Designing a minibinder against 16S rRNA (uracil(1498)-N(3))-methyltransferase

The target is a Eubacteriales protein annotated as this enzyme, possibly a single domain of it.

Target sequence: MLTDNEFQHIMSIQKNFIDCNIKFYKIGDNISYDLISISNSNKKFKLDVDRRTRSIALNKIKIQNRLDIPLIRVDINSPPHINLDGTKTSRNNIHIYKEGYDLKWAMNLEGFHSIYFKNTNIFNNLFIDFCKYCNIDISKLNNFQGVI

Starting binder, 94 residues: NPNESAEELFERRFRRQLPIVKDILKKKGLDKNLDELSSIVDALFAGAGASAISSSIAASIISDLKKAAEGDDEEADDVKELAYYFEELIKAAQ

Here is the predicted structure of the unmutated complex.
């Protein structure tokens, strides 16, 4: 269980890919990438990308940064989320960890987060924007800019 | 399939997931209306209007789907997605 202050600290530190020769996130892929933060006692994180073809919606995507617990998740072309206060998100939404609530709160990507997530219909841009939002360094990944 | 319409593709993908979700419902003991679920789906894709579909049975199925969709695991996610589109198909028939 993280306090809100611990969560903010964890999100502010740089995370690096352990293996920079990663298999890129193609349609049909369900992949978890291993990350490490040296400044936080070599803490290990995961970046999960789910683009499996078995979904009903074309281009249903989940991308998530986690420890043993989820920290941030973005859902694309997914069922709207219903928050604890009864409010309902769009099909493109972001879940952010909140102390005592895990990932139970979600917001529309189209709203105030639009400055962070600009072209979510282009998977490569979603991946870049999500990594930037979570302070995940992608600059050392091999052949990244050539993958669409 | 290059000759498949968007509607035909949606139906094929929905129908691929239907037996998976029915198996999840069965495993969770939420299996009272599995035959009715299949029949309602067949009617909806055949273009049946709301009057051809029992609202009480559809509501019972939606309740079972929402119960089976509780959690964050892969099975719950499969159920959540099918439940969403099942409700959308019912709304579209009205």
């Amino acid at each position: 269980m993280l306090t809100d202050n611990e969560f903010q600290h964890i999100m502010s530190i740089q995370k690096n890919f352990i293996d920079c020769n990663i298999k890129f996130y193609k349609i049909g892929d369900n992949i978890s990438y291993d990350l490490i933060s040296i400044s936080n006692s070599n803490k290990k994180f995961k970046l999960d990308v789910d683009r499996r073809t078995r979904s009903i919606a074309l281009n249903k995507i989940k991308i998530q940064n986690r420890l043993d617990i989820p920290l941030i998740r973005v859902d694309i072309n997914s069922p709207p989320h219903i928050n604890l206060d009864g409010t309902k998100t769009s099909r493109n939404n972001i879940h952010i960890y909140k102390e005592g609530y895990d990932l139970k709160w979600a917001m529309n990507l189209e709203g105030f987060h639009s400055i962070y997530f600009k072209n979510t219909n282009i998977f490569n841009n979603l991946f870049i924007d999500f990594c930037k939002y979570c302070n995940i360094d992608i600059s050392k990944l091999n052949n990244f800019q050539g993958v669409i | 399939n290059p000759n498949e319409s968007a509607e035909e593709l949606f139906e094929r993908r929905f129908r691929r997931q239907l037996p998976i979700v029915k198996d999840i419902l069965k495993k969770k003991g939420l299996d009272k209306n599995l035959d009715e679920l299949s029949s309602i789906v067949d009617a909806l894709f055949a273009g049946a209007g709301a009057s051809a579909i029992s609202s009480s049975i559809a509501a019972s199925i939606i309740s079972d789907l929402k119960k089976a969709a509780e959690g964050d695991d892969e099975e719950a996610d499969d159920v959540k997605e099918l439940a969403y589109y099942f409700e959308e198909l019912i709304k579209a028939a009205q």

The site centres on a target loop from T53 to L58, flanked by R52, K60 and K62, with D50, P79, P80, K88 and R91 nearby. It is rich in positive charge but also offers hydrophobic side chains and exposed backbone. The binder meets it with helices 1 and 4. Every structure and effect described here is computed, and none rests on a binding measurement. Each mutant is compared with the reference, the best design up to that point.

The first mutant combines D78Y and Y84N in helix 4, and predicted binding is much weaker. In the reference, D78 forms a salt bridge with target R54, and Y84 lies against target P79, P80 and R91. The mutant cannot be placed reliably on the target. Losing either the charge or the broad aromatic surface could be responsible.

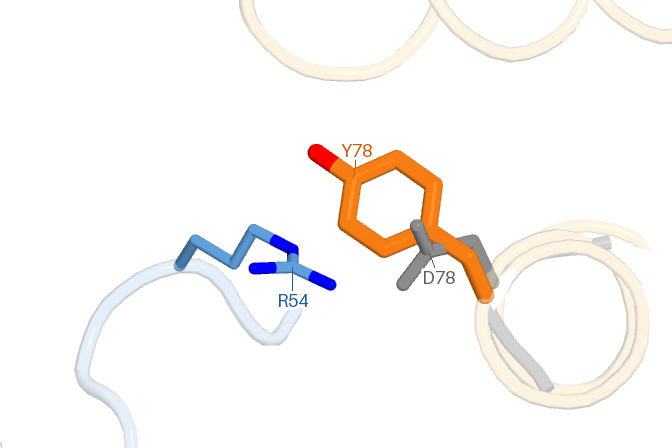
D78Y near target R54, overlaid on the earlier pose, with the old side chain gray, the new one orange and target residues blue. Only one of the repeated predictions is pictured each time, with dashes for its possible hydrogen bonds; the text counts only contacts that most of the models share.

D77E with E81D is far inferior by the score. In the reference, D77 pairs with target K60 and K62, while E81 hydrogen-bonds to the backbone of target I56 and A57. The model finds no dependable arrangement for the mutant. Both charges are conserved, which suggests that side-chain length matters at one or both positions.

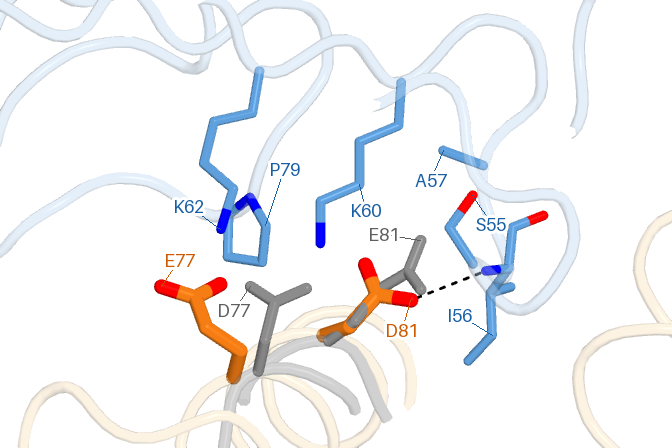
E81D and D77E with target S55, I56, A57, K60, K62 and P79.

Y85F, also in helix 4, is expected to help. Phenylalanine keeps the ring against target I56 and A57 but gives up the hydrogen bond to target R91, and binder E74 loses some contact with target R52. The contacts do not explain the gain, though a partly buried hydroxyl may cost more in lost hydration than its bond repays. The reference now carries F85.

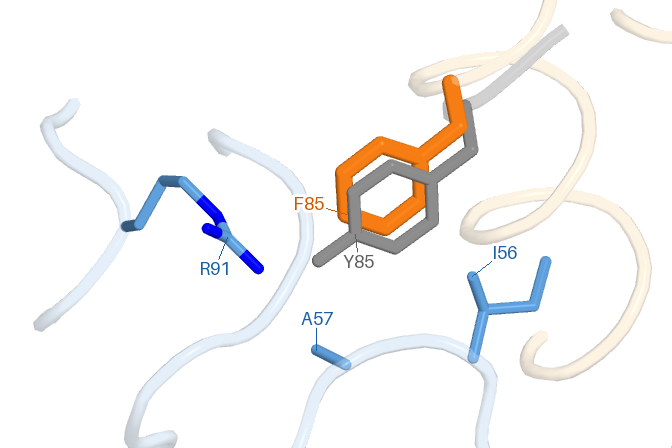
Y85F with target I56, A57 and R91.

With E74K and K80E together, predicted binding is stronger. Position 74 trades salt bridges to target R52 and R54 for one to target D50. E80 settles against target P79, which the lysine only grazed. Binder R16 and D78 lose polar contacts with target R54, and E81 loses contact with target K60. The gain may come from pairing with D50, from the closer fit at P79, or from both. Both edits join the reference.

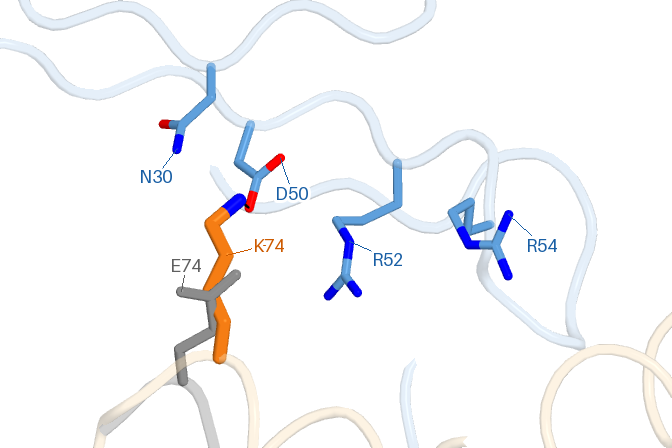
E74K with target N30, D50, R52 and R54.

The next mutant, D77Y, is inferior by the score. D77 by now forms salt bridges with target R52, K60 and K62. Tyrosine instead leans on K62 and hydrogen-bonds to target R73, and binder D72 also reaches R73, while L9 in helix 1 leaves target L58. The new contacts apparently do not make up for removing an acid from a basic cluster.

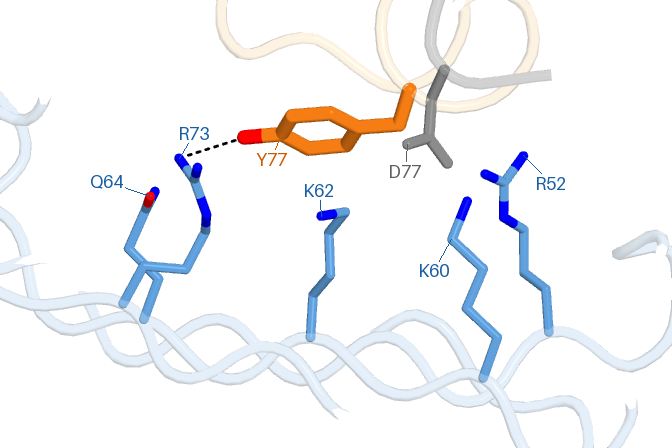
D77Y with target R52, K60, K62, Q64 and R73.

R16V plus E81T is expected to hurt badly. In the reference, R16 of helix 1 hydrogen-bonds to the backbone of target T53 and S55, and E81 to that of I56 and A57. The mutant's position is uncertain. Valine would remove a like charge beside target R54, but its side chain cannot hydrogen-bond, and threonine is probably too short to stand in for glutamate.

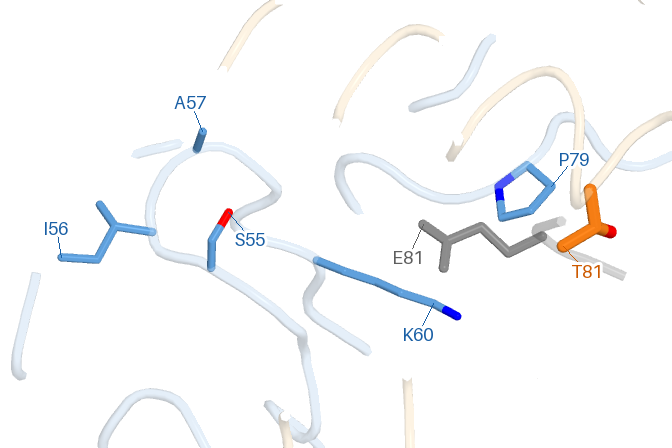
E81T with target S55, I56, A57, K60 and P79.

For D77K alone, predicted binding is far weaker. No trustworthy complex emerges. A lysine here would face target R52, K60 and K62, so repulsion probably replaces the salt bridges. This fits the smaller penalty for neutral tyrosine.

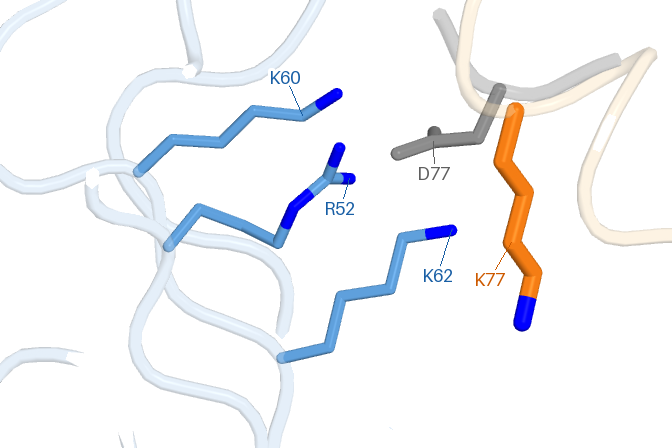
D77K overlaid on the earlier pose, with target R52, K60 and K62.

Combining E80L and Y84F gives a mutant that is far inferior by the score. L80 still touches target P79. F84 stays on target P79 and P80 but exchanges R91 for I82 and K88. In helix 1, L9 loses contact with target L58, and R13 no longer rests against target I56. A loosened hold on the loop may contribute, but the loss cannot be assigned to either edit.

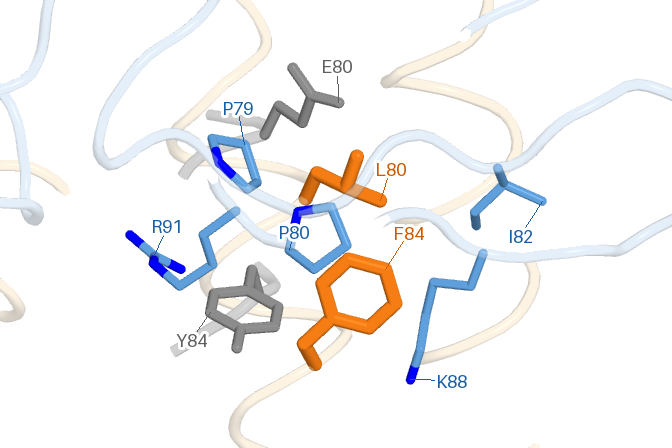
Y84F and E80L with target P79, P80, I82, K88 and R91.

E81D paired with K91A is expected to hurt severely. Binder K91 sits near target K88, so alanine should relieve a repulsion, yet the mutant has no well-defined placement. Both mutants containing E81D behave this way, suggesting that aspartate falls short of the loop backbone, although neither tests it alone.

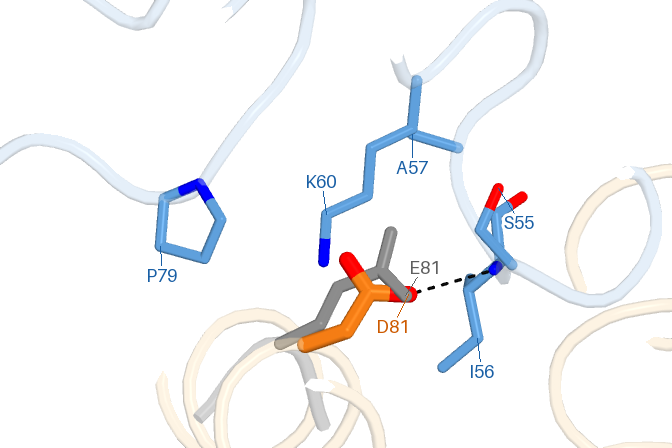
E81D with target S55, I56, A57, K60 and P79.

The single edit E81K makes predicted binding much weaker. The model again cannot settle on a complex. Glutamate can accept hydrogen bonds from the backbone NH groups of target I56 and A57, whereas lysine cannot, and it brings positive charge close to target K60. A carboxylate with enough reach appears to be what this position needs.

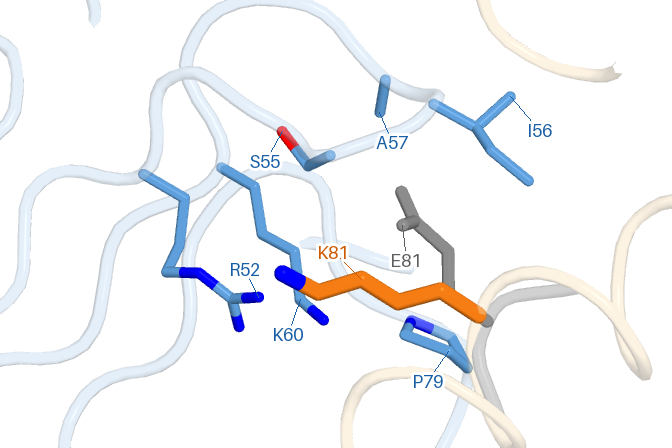
E81K overlaid on the earlier pose, with target R52, S55, I56, A57, K60 and P79.

Q17K with F85H is greatly inferior by the score. In the reference, Q17 of helix 1 hydrogen-bonds to the backbone of target R54 and touches I56, while F85 covers I56 and A57. The mutant's geometry is unresolved. A lysine beside R54 and a more polar ring on I56 are both plausible liabilities.

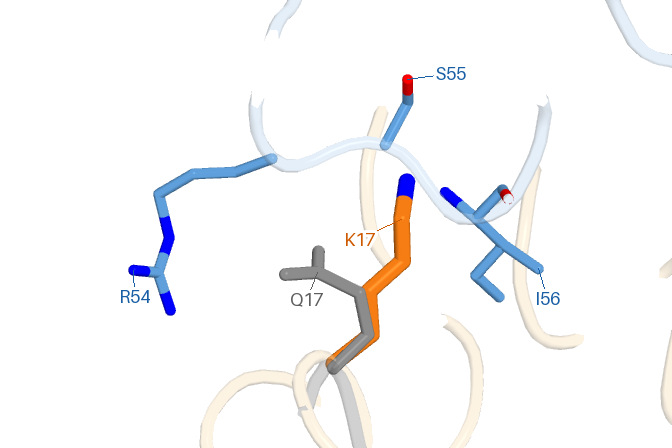
Q17K overlaid on the earlier pose, with target R54, S55 and I56.

Under Q17E and K74Y, predicted binding is much weaker. E17 gains a salt bridge to target R54 but loses the bond to its backbone. Y74 hydrogen-bonds to target N30 and lies along D50 and R52, giving up the salt bridge to D50. Binder D78 and E81 also gain salt bridges, to target R54 and K60. More ion pairs do not ensure a better design, and the particular bonds lost may be worth more.

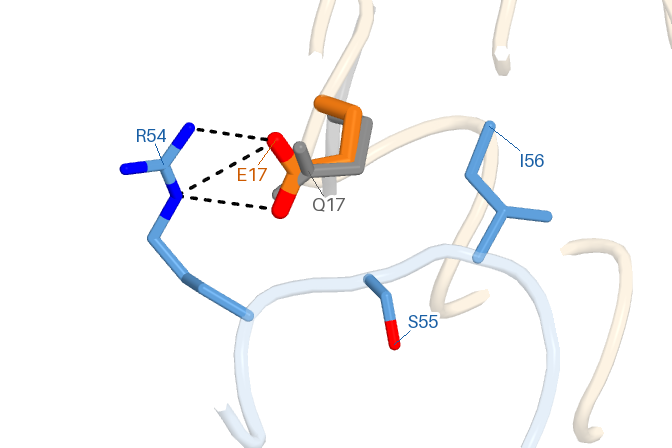
Q17E with target R54, S55 and I56.

R13F together with D77W is expected to hurt. R13 in helix 1 hydrogen-bonds to the backbone of target T53, S55, I56 and A57, whereas phenylalanine only rests against S55 and I56. W77 exchanges the salt bridges for contact with target D50, K62, Q64 and R73 and a backbone hydrogen bond with K60. Binder I20 and D72 gain contacts, while L9 and F14 lose theirs. The added surface seems to compensate only partly for the lost polar anchors.

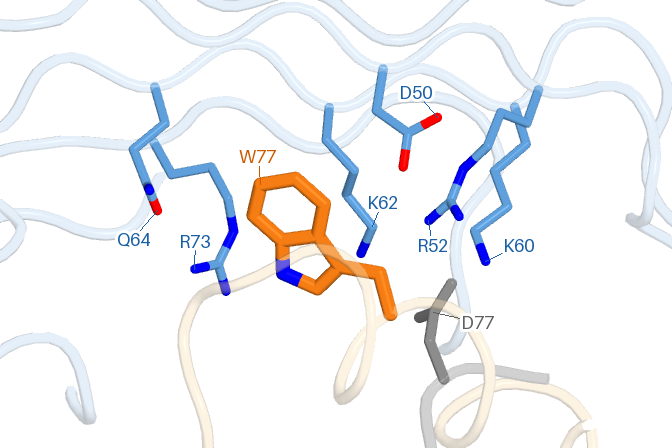
D77W with target D50, R52, K60, K62, Q64 and R73.

R13M on its own is far inferior by the score. Methionine keeps contact with target I56 but loses L58 and all the backbone hydrogen bonds. Arginine's value therefore probably lies in its guanidinium group, which can donate to several carbonyls at once and which neither methionine nor phenylalanine can imitate.

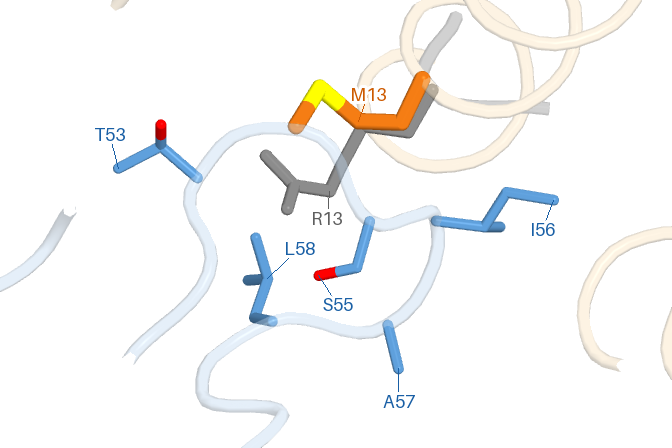
R13M with target T53, S55, I56, A57 and L58.

With E81I and F85W, predicted binding is far weaker. The mutant lacks a credible docked structure. Isoleucine cannot reproduce the bonds from E81 to the target backbone, and tryptophan may crowd target I56 and A57, though its effect is not separable.

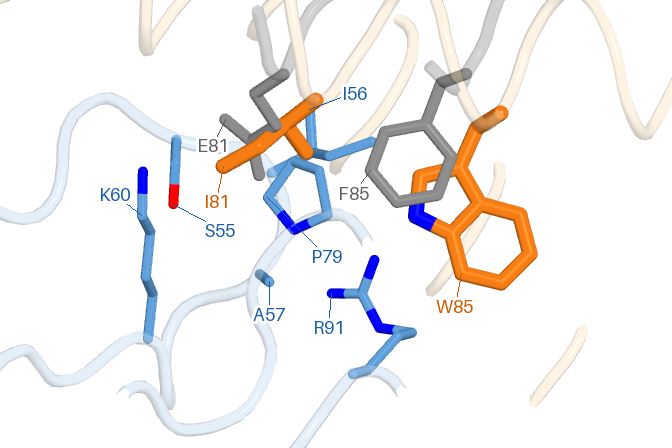
E81I and F85W with target S55, I56, A57, K60, P79 and R91.

The best design overall carries E74K, K80E and Y85F. It is superior to the start by the score, and its interface is modelled with confidence.

Final sequence: NPNESAEELFERRFRRQLPIVKDILKKKGLDKNLDELSSIVDALFAGAGASAISSSIAASIISDLKKAAEGDDKEADDVEELAYFFEELIKAAQ

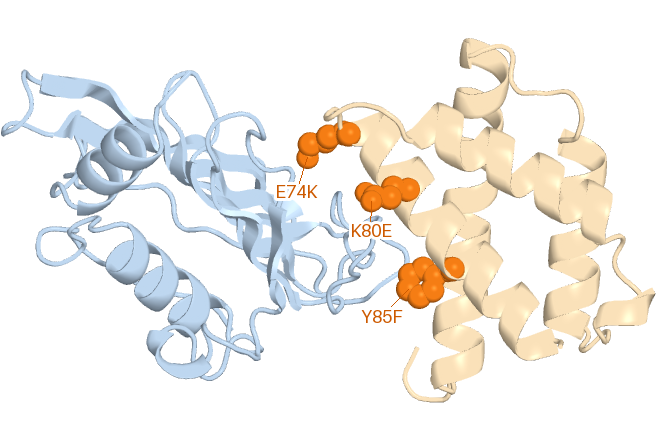
The final complex, with the target pale blue, the binder pale orange and side chains that differ from the start shown as orange spheres.

The predictions favor a binder that holds the target's T53 to L58 loop by its backbone and surrounds I56 with hydrophobic side chains. Binder R13 and E81 supply the best-supported hydrogen bonds, with R16 and Q17 alongside. F10, F14, L82 and F85 enclose target I56, and phenylalanine is preferred to tyrosine at 85. Position 77 favors aspartate, facing target R52, K60 and K62. K74 beside target D50 and E80 against P79 are favored as a pair. D78 and Y84 seem worth keeping, though each is changed only alongside another edit. The predictions argue against positive charge at 77 or 81, shorter side chains at 81, and trading the polar anchors at 13 or 77 for hydrophobic bulk.